The surface this nanobody covered, on a CAP domain-containing protein from Priestia, combined exposed hydrophobic side chains with polar helix faces, loops and a lysine-rich stretch near the N-terminus. All structures and outcomes here came from computation, with nothing measured in an assay.

Target sequence: MKSRSSKSKRIANSVTEYQSKKSRISKVSNSADFSFPHQSFQEQVVALVNVERKRPDIAPLMINLNLSKVANLKAADMRDNNYFSHYSPQYGTPFEMLKNFGGSYQYAAENIAAGYITPQAAFEGWKNSPSHYASMLNANYKYTGIGYVLGLESNRYKAYWVQLFKG

Starting nanobody: QVQLVESGGGLVQAGDSLRLSCAASGLTFSRYYMGWFRQAPGREREFVASINSDGSSAYGTDSVKGRFAISRDNAKNTMYLQMNSLKPEDTAVYYCAADRGDSGGGEESYWGQGTQVTVSS

Folding the sequences together gives this model.
């Protein structure tokens, strides 16, 4: 029997954006109804993040279904187009994706990871990276969404993860 | 050479129980997070349950809560999935996964080759 080996695991640096107050459109759209094949991963990762936020007494993040749809779109984009980057050749930056699909925000960030298969492992990978962990603890974010897809045989990585944050 | 070998699958009736085992070799088992995934024909592989490296914390997908339990025995380098009250919807190939997600770079993850579970109505 052969185990499938991941040659590497990667965590891209977190990217953050602050938009001026004049760009505040506060409503999240839930009009698109996409499939959420790994919704339990979303709940597990968010629960782990909220344990970390509780220790410094930071309000828990709330799962936003539309944000999870955007995160899953990004994860599938990385899988299907075989790249690992905050920049999508098709959709642009995470902030362009949020502007186009994710509703309004004043503050936003994206964490991505590849190669981790289990939710605990992906979370620990982000937790052990100072920039990714800072995004998890940033008190300006109120909402989060998780995207997760398993890799295809043709992909370099066994799985792709996206966490989006906004406030 | 890392190997994950699943066993304990089979053909059973709805309502029956099975216990799957995943025997690991070629790795330091106690440093790995472990998981079970399953894949039904024509569907994507999906998460079932996972357990942290010392077995103190475990998670399972909603469809198996209350019916399945994950455990591990680090002295035997083995993870288990106890599957009770099996339903035809649980029919799938079940895969063991090993994942060492605590460091940046150089960490490995592995799949087993799977064991078939078939639940007839």
């Amino acid at each position: 029997m052969k185990s499938r080996s991941s040659k590497s695991k990667r965590i891209a640096n977190s990217v953050t954006e602050y938009q001026s107050k004049k760009s505040r459109i506060s409503k999240v759209s839930n009009s698109a109804d996409f499939s959420f094949p790994h919704q339990s991963f979303q709940e597990q990762v968010v629960a782990l993040v909220n344990v970390e936020r509780k220790r410094p007494d930071i309000a828990p993040l709330m799962i936003n279904l539309n944000l999870s749809k955007v995160a899953n779109l990004k994860a599938a984009d990385m899988r299907d187009n075989n790249y690992f980057s905050h920049y999508s050749p098709q959709y642009g930056t995470p902030f362009e994706m949020l502007k186009n699909f994710g509703g309004s925000y004043q503050y936003a960030a994206e964490n991505i990871a590849a190669g981790y298969i289990t939710p605990q492992a992906a979370f620990e990978g982000w937790k052990n990276s100072p920039s990714h962990y800072a995004s998890m603890l940033n008190a300006n974010y109120k909402y989060t969404g998780i995207g997760y897809v398993l890799g295809l045989e043709s992909n370099r990585y066994k799985a792709y993860w996206v966490q989006l944050f906004k406030g | 050479q890392v190997q994950l070998v699943e066993s304990g699958g089979g053909l059973v009736q709805a309502g029956d129980s099975l216990r799957l085992s995943c025997a690991a070799s070629g790795l330091t088992f106690s440093r790995y997070y472990m998981g079970w995934f399953r894949q039904a024909p024509g569907r994507e592989r999906e998460f079932v349950a996972s357990i942290n490296s010392d077995g103190s914390s475990a998670y399972g997908t909603d469809s198996v809560k209350g019916r399945f339990a994950i455990s591990r025995d680090n002295a035997k380098n083995t993870m288990y999935l106890q599957m009770n009250s099996l339903k035809p919807e649980d029919t799938a190939v079940y895969y063991c996964a090993a994942d060492r997600g605590d460091s940046g770079g150089g960490e490995e993850s592995y799949w087993g080759q799977g064991t078939q579970v078939t639940v007839s109505s």

Numbering runs sequentially along each chain, without an antibody scheme. At the start, the binder's framework residues Phe37, Phe47 and Trp111 covered a patch including the target's Phe41, Ile117 and Leu150. In CDR3, Asp99 formed a salt bridge with the target's Lys9 and hydrogen bonds to Ile117 and Thr118. Each mutant was built from, and compared with, the best design so far, the incumbent.

The first mutant, Ser56→Lys in CDR2 with Glu108→Val in CDR3, was predicted to be beneficial. Position 56 made no steady contact either way, but valine packed against the target's Lys9, which glutamate had only grazed. The pose shifted, and the binder's Asp62 no longer sat near the like-charged target Glu43. Either effect may have helped, and both substitutions were kept.

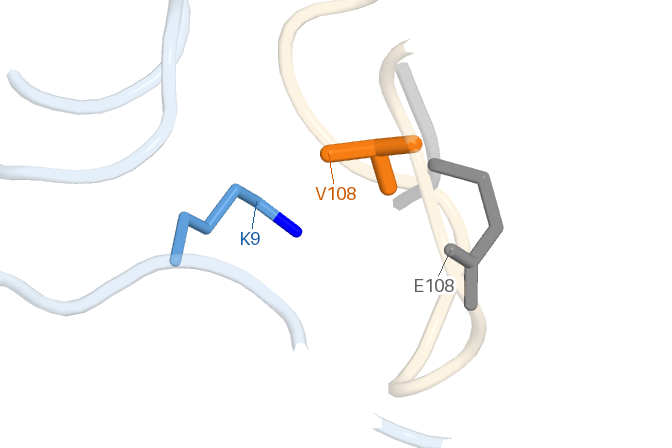
Glu108→Val beside the target's Lys9, with the old side chain gray, the new one orange and target residues blue. The close-ups each come from a single predicted structure, whose polar contacts are dashed; a bond that most other predictions lack is treated as absent in the text.

Predicted affinity for Ser57→Phe went down sharply. This CDR2 serine had no steady target contact, yet the mutant could not be placed reliably, so the contacts did not explain the loss.

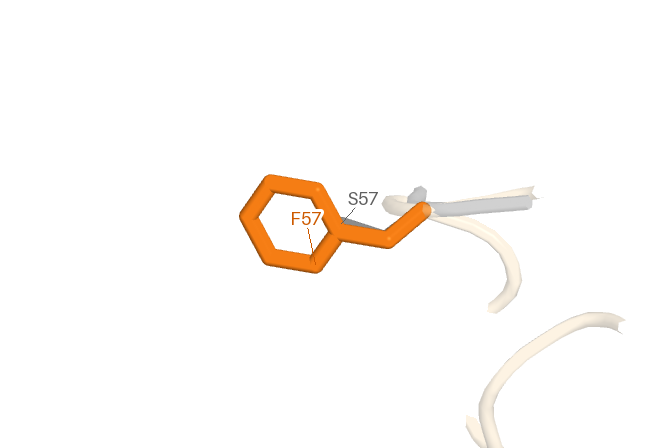
Ser57→Phe on the earlier pose, with no target residue close enough to draw.

The predicted effect of Arg100→Leu in CDR3 was weaker binding. Arginine had only brushed the target's Tyr116 and Ala121, but leucine left the pose uncertain. Perhaps this mostly exposed spot suited a charged side chain better than a greasy one.

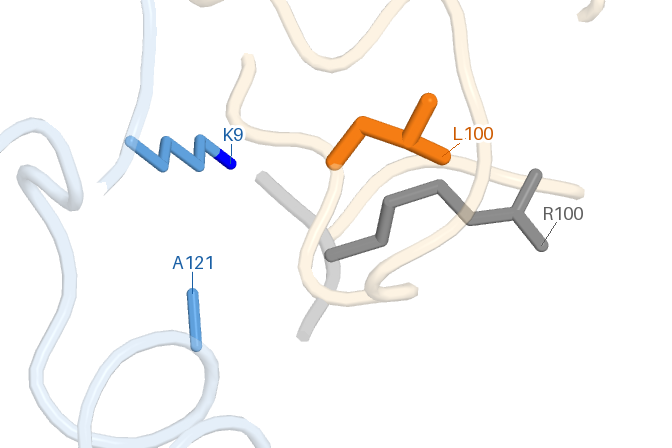
Arg100→Leu with the target's Lys9 and Ala121.

Combining Tyr33→Ile in CDR1 with Gly101→Lys and Gly106→Arg in CDR3 was predicted to be highly detrimental. Tyr33 had rested on the target's Gln120 and Ala121, Gly101 had made a backbone hydrogen bond to Tyr116, and Gly106 had no steady partner. No dependable pose remained. Replacing two glycines could have restricted the loop, though this mutant alone could not assign blame.

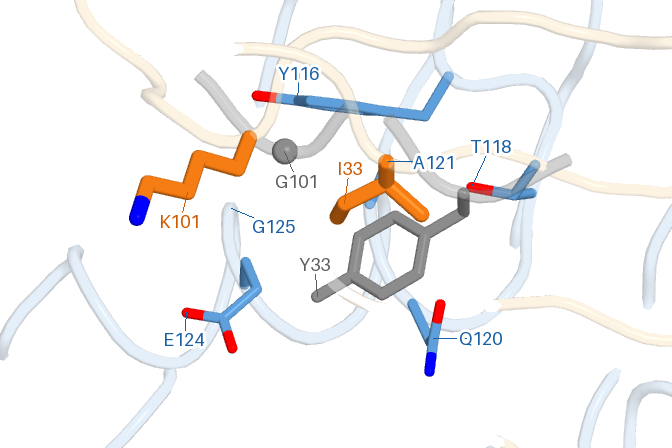
Tyr33→Ile and Gly101→Lys among target residues including Tyr116, Gln120 and Ala121.

With Tyr33→Lys, Asp99→Glu and Val108→Thr, predicted affinity fell steeply. The pose became unreliable, and all three original residues had been touching the target. Asp99 had the most to lose, packing along the target's 116–118 loop and hydrogen bonding to its backbone and to Thr118. Glutamate keeps the charge, but its extra carbon may have overshot those partners.

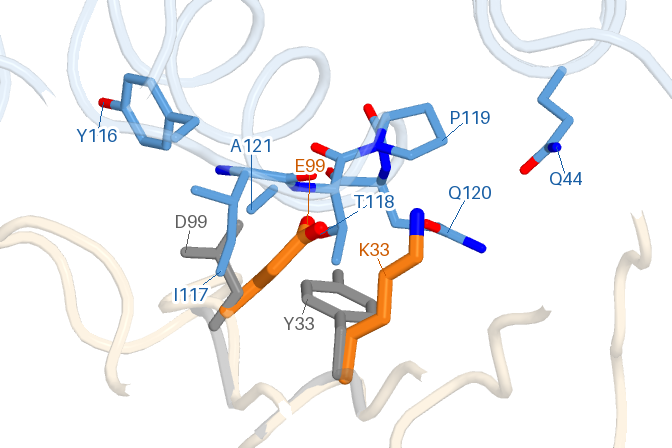
Asp99→Glu and Tyr33→Lys on the earlier pose, near the target's Ile117, Thr118 and Gln120.

Tyr59→Ser in CDR2 with Ser109→His in CDR3 was expected to weaken binding. Tyrosine had lain against the target's Gln39, Gln44 and Gln120, while Ser109 had touched Ile117 and hydrogen bonded to Gly115 and Lys158. The mutant had no trustworthy pose, plausibly because one site was underfilled or the other crowded.

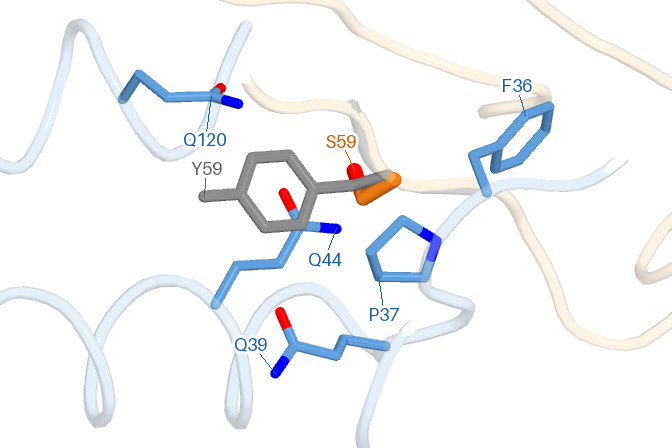
Tyr59→Ser on the earlier pose, with the target's Gln39, Gln44 and Gln120.

Tyr33→Ile alone was predicted to be beneficial. In a shifted pose, isoleucine kept the contacts with the target's Gln120 and Ala121 and added Thr118, suggesting that a compact, branched side chain fitted better than the ring. It joined the incumbent. The earlier loss with Ile33 therefore probably involved the glycine substitutions.

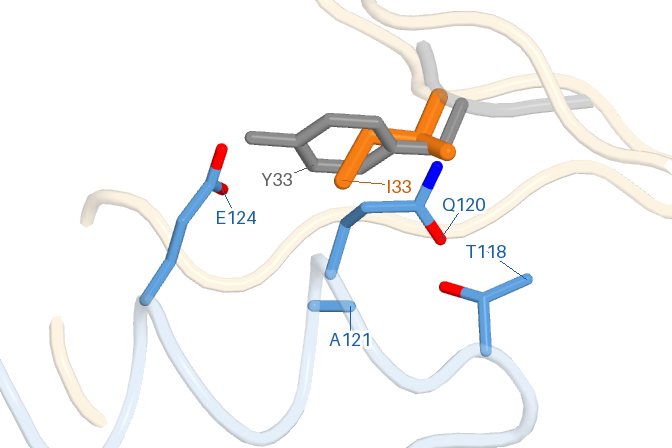
Tyr33→Ile against the target's Thr118, Gln120 and Ala121.

Predicted affinity for the CDR3 mutant Gly106→Ser, Glu107→Asp and Ser109→Asp dropped a long way. The first two positions had only skimmed the target around Lys9, whereas Ser109 had hydrogen bonded to Lys9, Gly115 and Lys158. No convincing pose emerged. Despite the nearby lysines, aspartate may have been a poor replacement, since it cannot donate a hydrogen bond as a hydroxyl can.

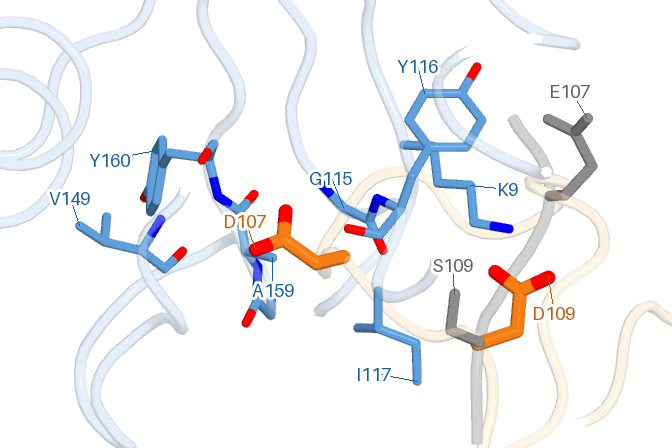
Glu107→Asp and Ser109→Asp on the earlier pose, near the target's Lys9, Gly115 and Lys158.

The expected effect of Ser57→Phe with Ala58→Pro was much weaker binding. Neither CDR2 position had held a steady contact, and the mutant's placement was uncertain. Phe57 had already fared badly alone, so this said little about proline.

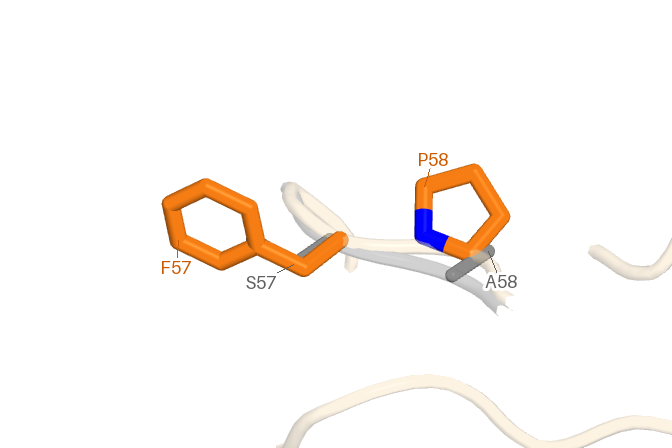
Ser57→Phe and Ala58→Pro on the earlier pose, with no target residue near enough to draw.

Ala58→Pro, Tyr59→Ile and Val108→Arg together were predicted to be highly beneficial. Where tyrosine had met the target's Gln44 and Gln120, isoleucine also reached Phe41, Val45, Leu48 and Pro119, a hydrophobic cluster well suited to an aliphatic side chain. Pro58 and Arg108 touched the target only lightly. As the pose shifted, the binder's Phe47 gained Pro119 and Tyr148, while Phe37 lost Phe41. Ile59 seemed the likeliest driver, although it was not isolated, and all three were carried forward.

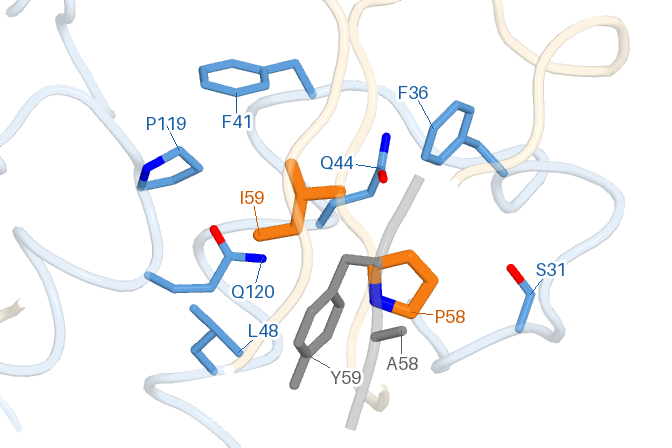
Tyr59→Ile and Ala58→Pro with the target's Phe41, Gln44, Leu48, Pro119 and Gln120.

For Gly101→Val with Ser109→Ile, predicted affinity went far down. Gly101 had lain just beside the target's Tyr116 and the helix from Ala121 to Asn128, and Ser109 had hydrogen bonded to Lys9. With no credible pose to inspect, crowding at either site or the missing hydroxyl remained possible causes.

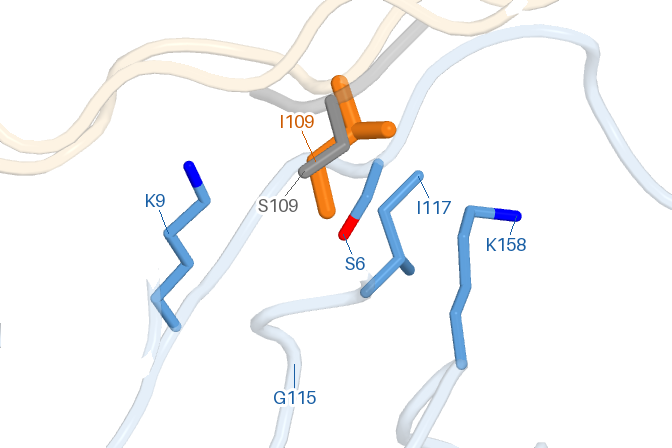
Ser109→Ile near the target's Lys9, Ile117 and Lys158.

The modelled result of Lys56→Ser, Pro58→Ala and Arg108→Lys was weaker binding. These positions had little or no target contact before or after. Elsewhere, however, the binder's Ile59 lost Val45 and its Phe47 lost Tyr148. Proline may have helped by holding its neighbour in place, though the three effects could not be separated.

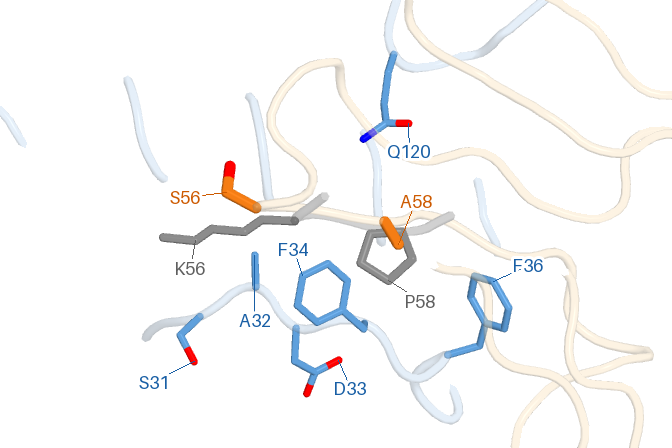
Pro58→Ala and Lys56→Ser with target residues including Phe34, Phe36 and Gln120.

Ile51→Pro in CDR2, with Ser103→Gly and Ser109→Phe in CDR3, was predicted to be severely detrimental. Ile51 had hardly met the target's Gln120, Ser103 had packed against Asn128, and Ser109 had sat among Lys9, Ile117 and Lys158. The mutant found no reliable pose. Proline could have distorted the binder's strand, or phenylalanine overfilled the serine's site.

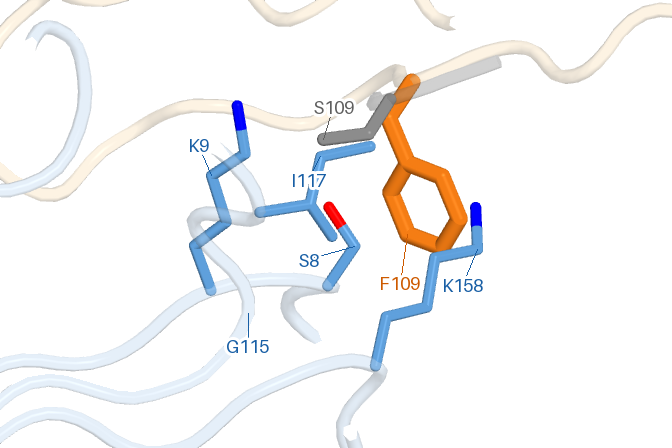
Ser109→Phe on the earlier pose, near the target's Lys9, Ile117 and Lys158.

Predicted affinity for Pro58→Ala, Ile59→Tyr and Arg108→Glu fell heavily. Tyrosine retained only the target's Gln44 and Gln120, giving up the hydrophobic cluster, and the shifted pose brought the binder's Asp62 close to the target's Glu43 again. Glu108 gained a salt bridge with Lys158, but this evidently did not compensate.

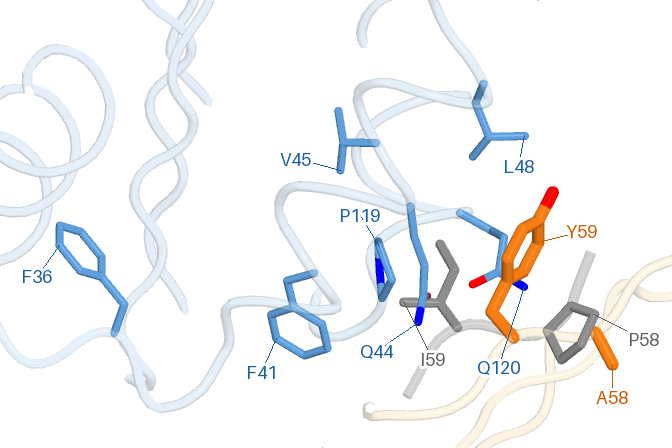
Ile59→Tyr and Pro58→Ala beside the target's Phe41, Val45, Leu48 and Pro119.

Gly104→Ser with Gly105→Asp in CDR3 was expected to weaken binding. Gly104 had made a backbone hydrogen bond to the target's Lys7, and Gly105 had brushed Lys7 through Lys9. Neither replacement held a steady contact, and in the shifted pose Ile59 lost Phe41 and Val45. The glycines probably let the loop bend toward this basic stretch.

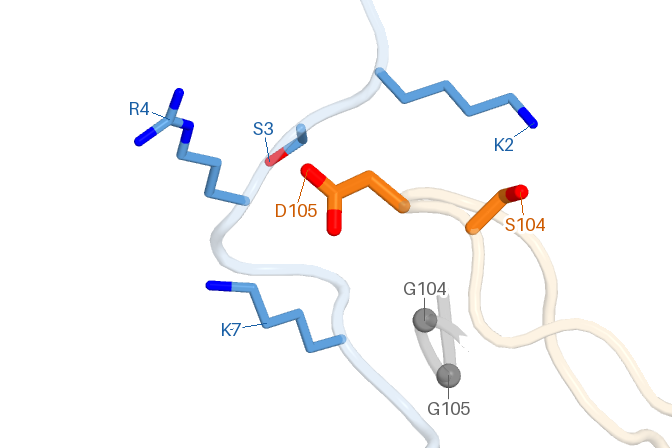
Gly105→Asp and Gly104→Ser near the target's Arg4 and Lys7, with the old binder laid onto the new pose.

The best design overall carried Tyr33→Ile, Ser56→Lys, Ala58→Pro, Tyr59→Ile and Glu108→Arg, and was predicted to bind far better than the start.

Final nanobody: QVQLVESGGGLVQAGDSLRLSCAASGLTFSRYIMGWFRQAPGREREFVASINSDGKSPIGTDSVKGRFAISRDNAKNTMYLQMNSLKPEDTAVYYCAADRGDSGGGERSYWGQGTQVTVSS

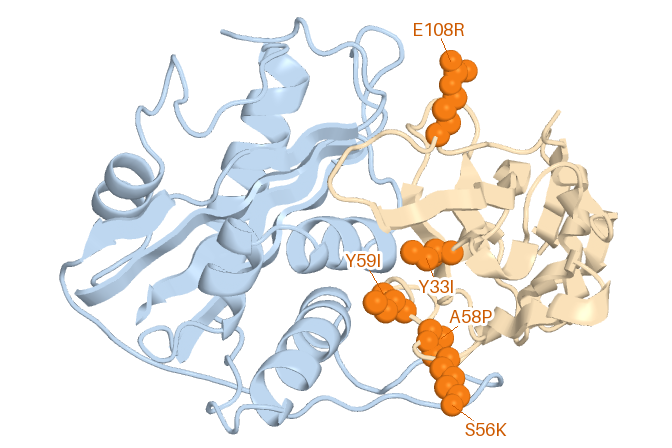
The final complex, with the target pale blue, the binder pale orange and side chains that differ from the start as orange spheres.

On this target, the predictions favored branched hydrophobic side chains at two binder positions: Ile33 against Thr118, Gln120 and Ala121, and Ile59, alongside Pro58, against Phe41, Val45, Leu48 and Pro119. The framework aromatics Phe37, Phe47 and Trp111, never varied, covered the neighbouring hydrophobic surface. In CDR3, the preferred designs kept short, polar Asp99 and Ser109 for hydrogen bonding, Arg100, and the flexible glycines.

The predictions argued against phenylalanine at 57 and leucine at 100, each tested alone. Replacing Asp99, Ser109 or the CDR3 glycines also accompanied losses, though always with other substitutions. No mutant that introduced an acid near the target's lysines came out ahead, so the modelled advantage appeared to lie in close packing and an undisturbed loop more than in added charge pairing.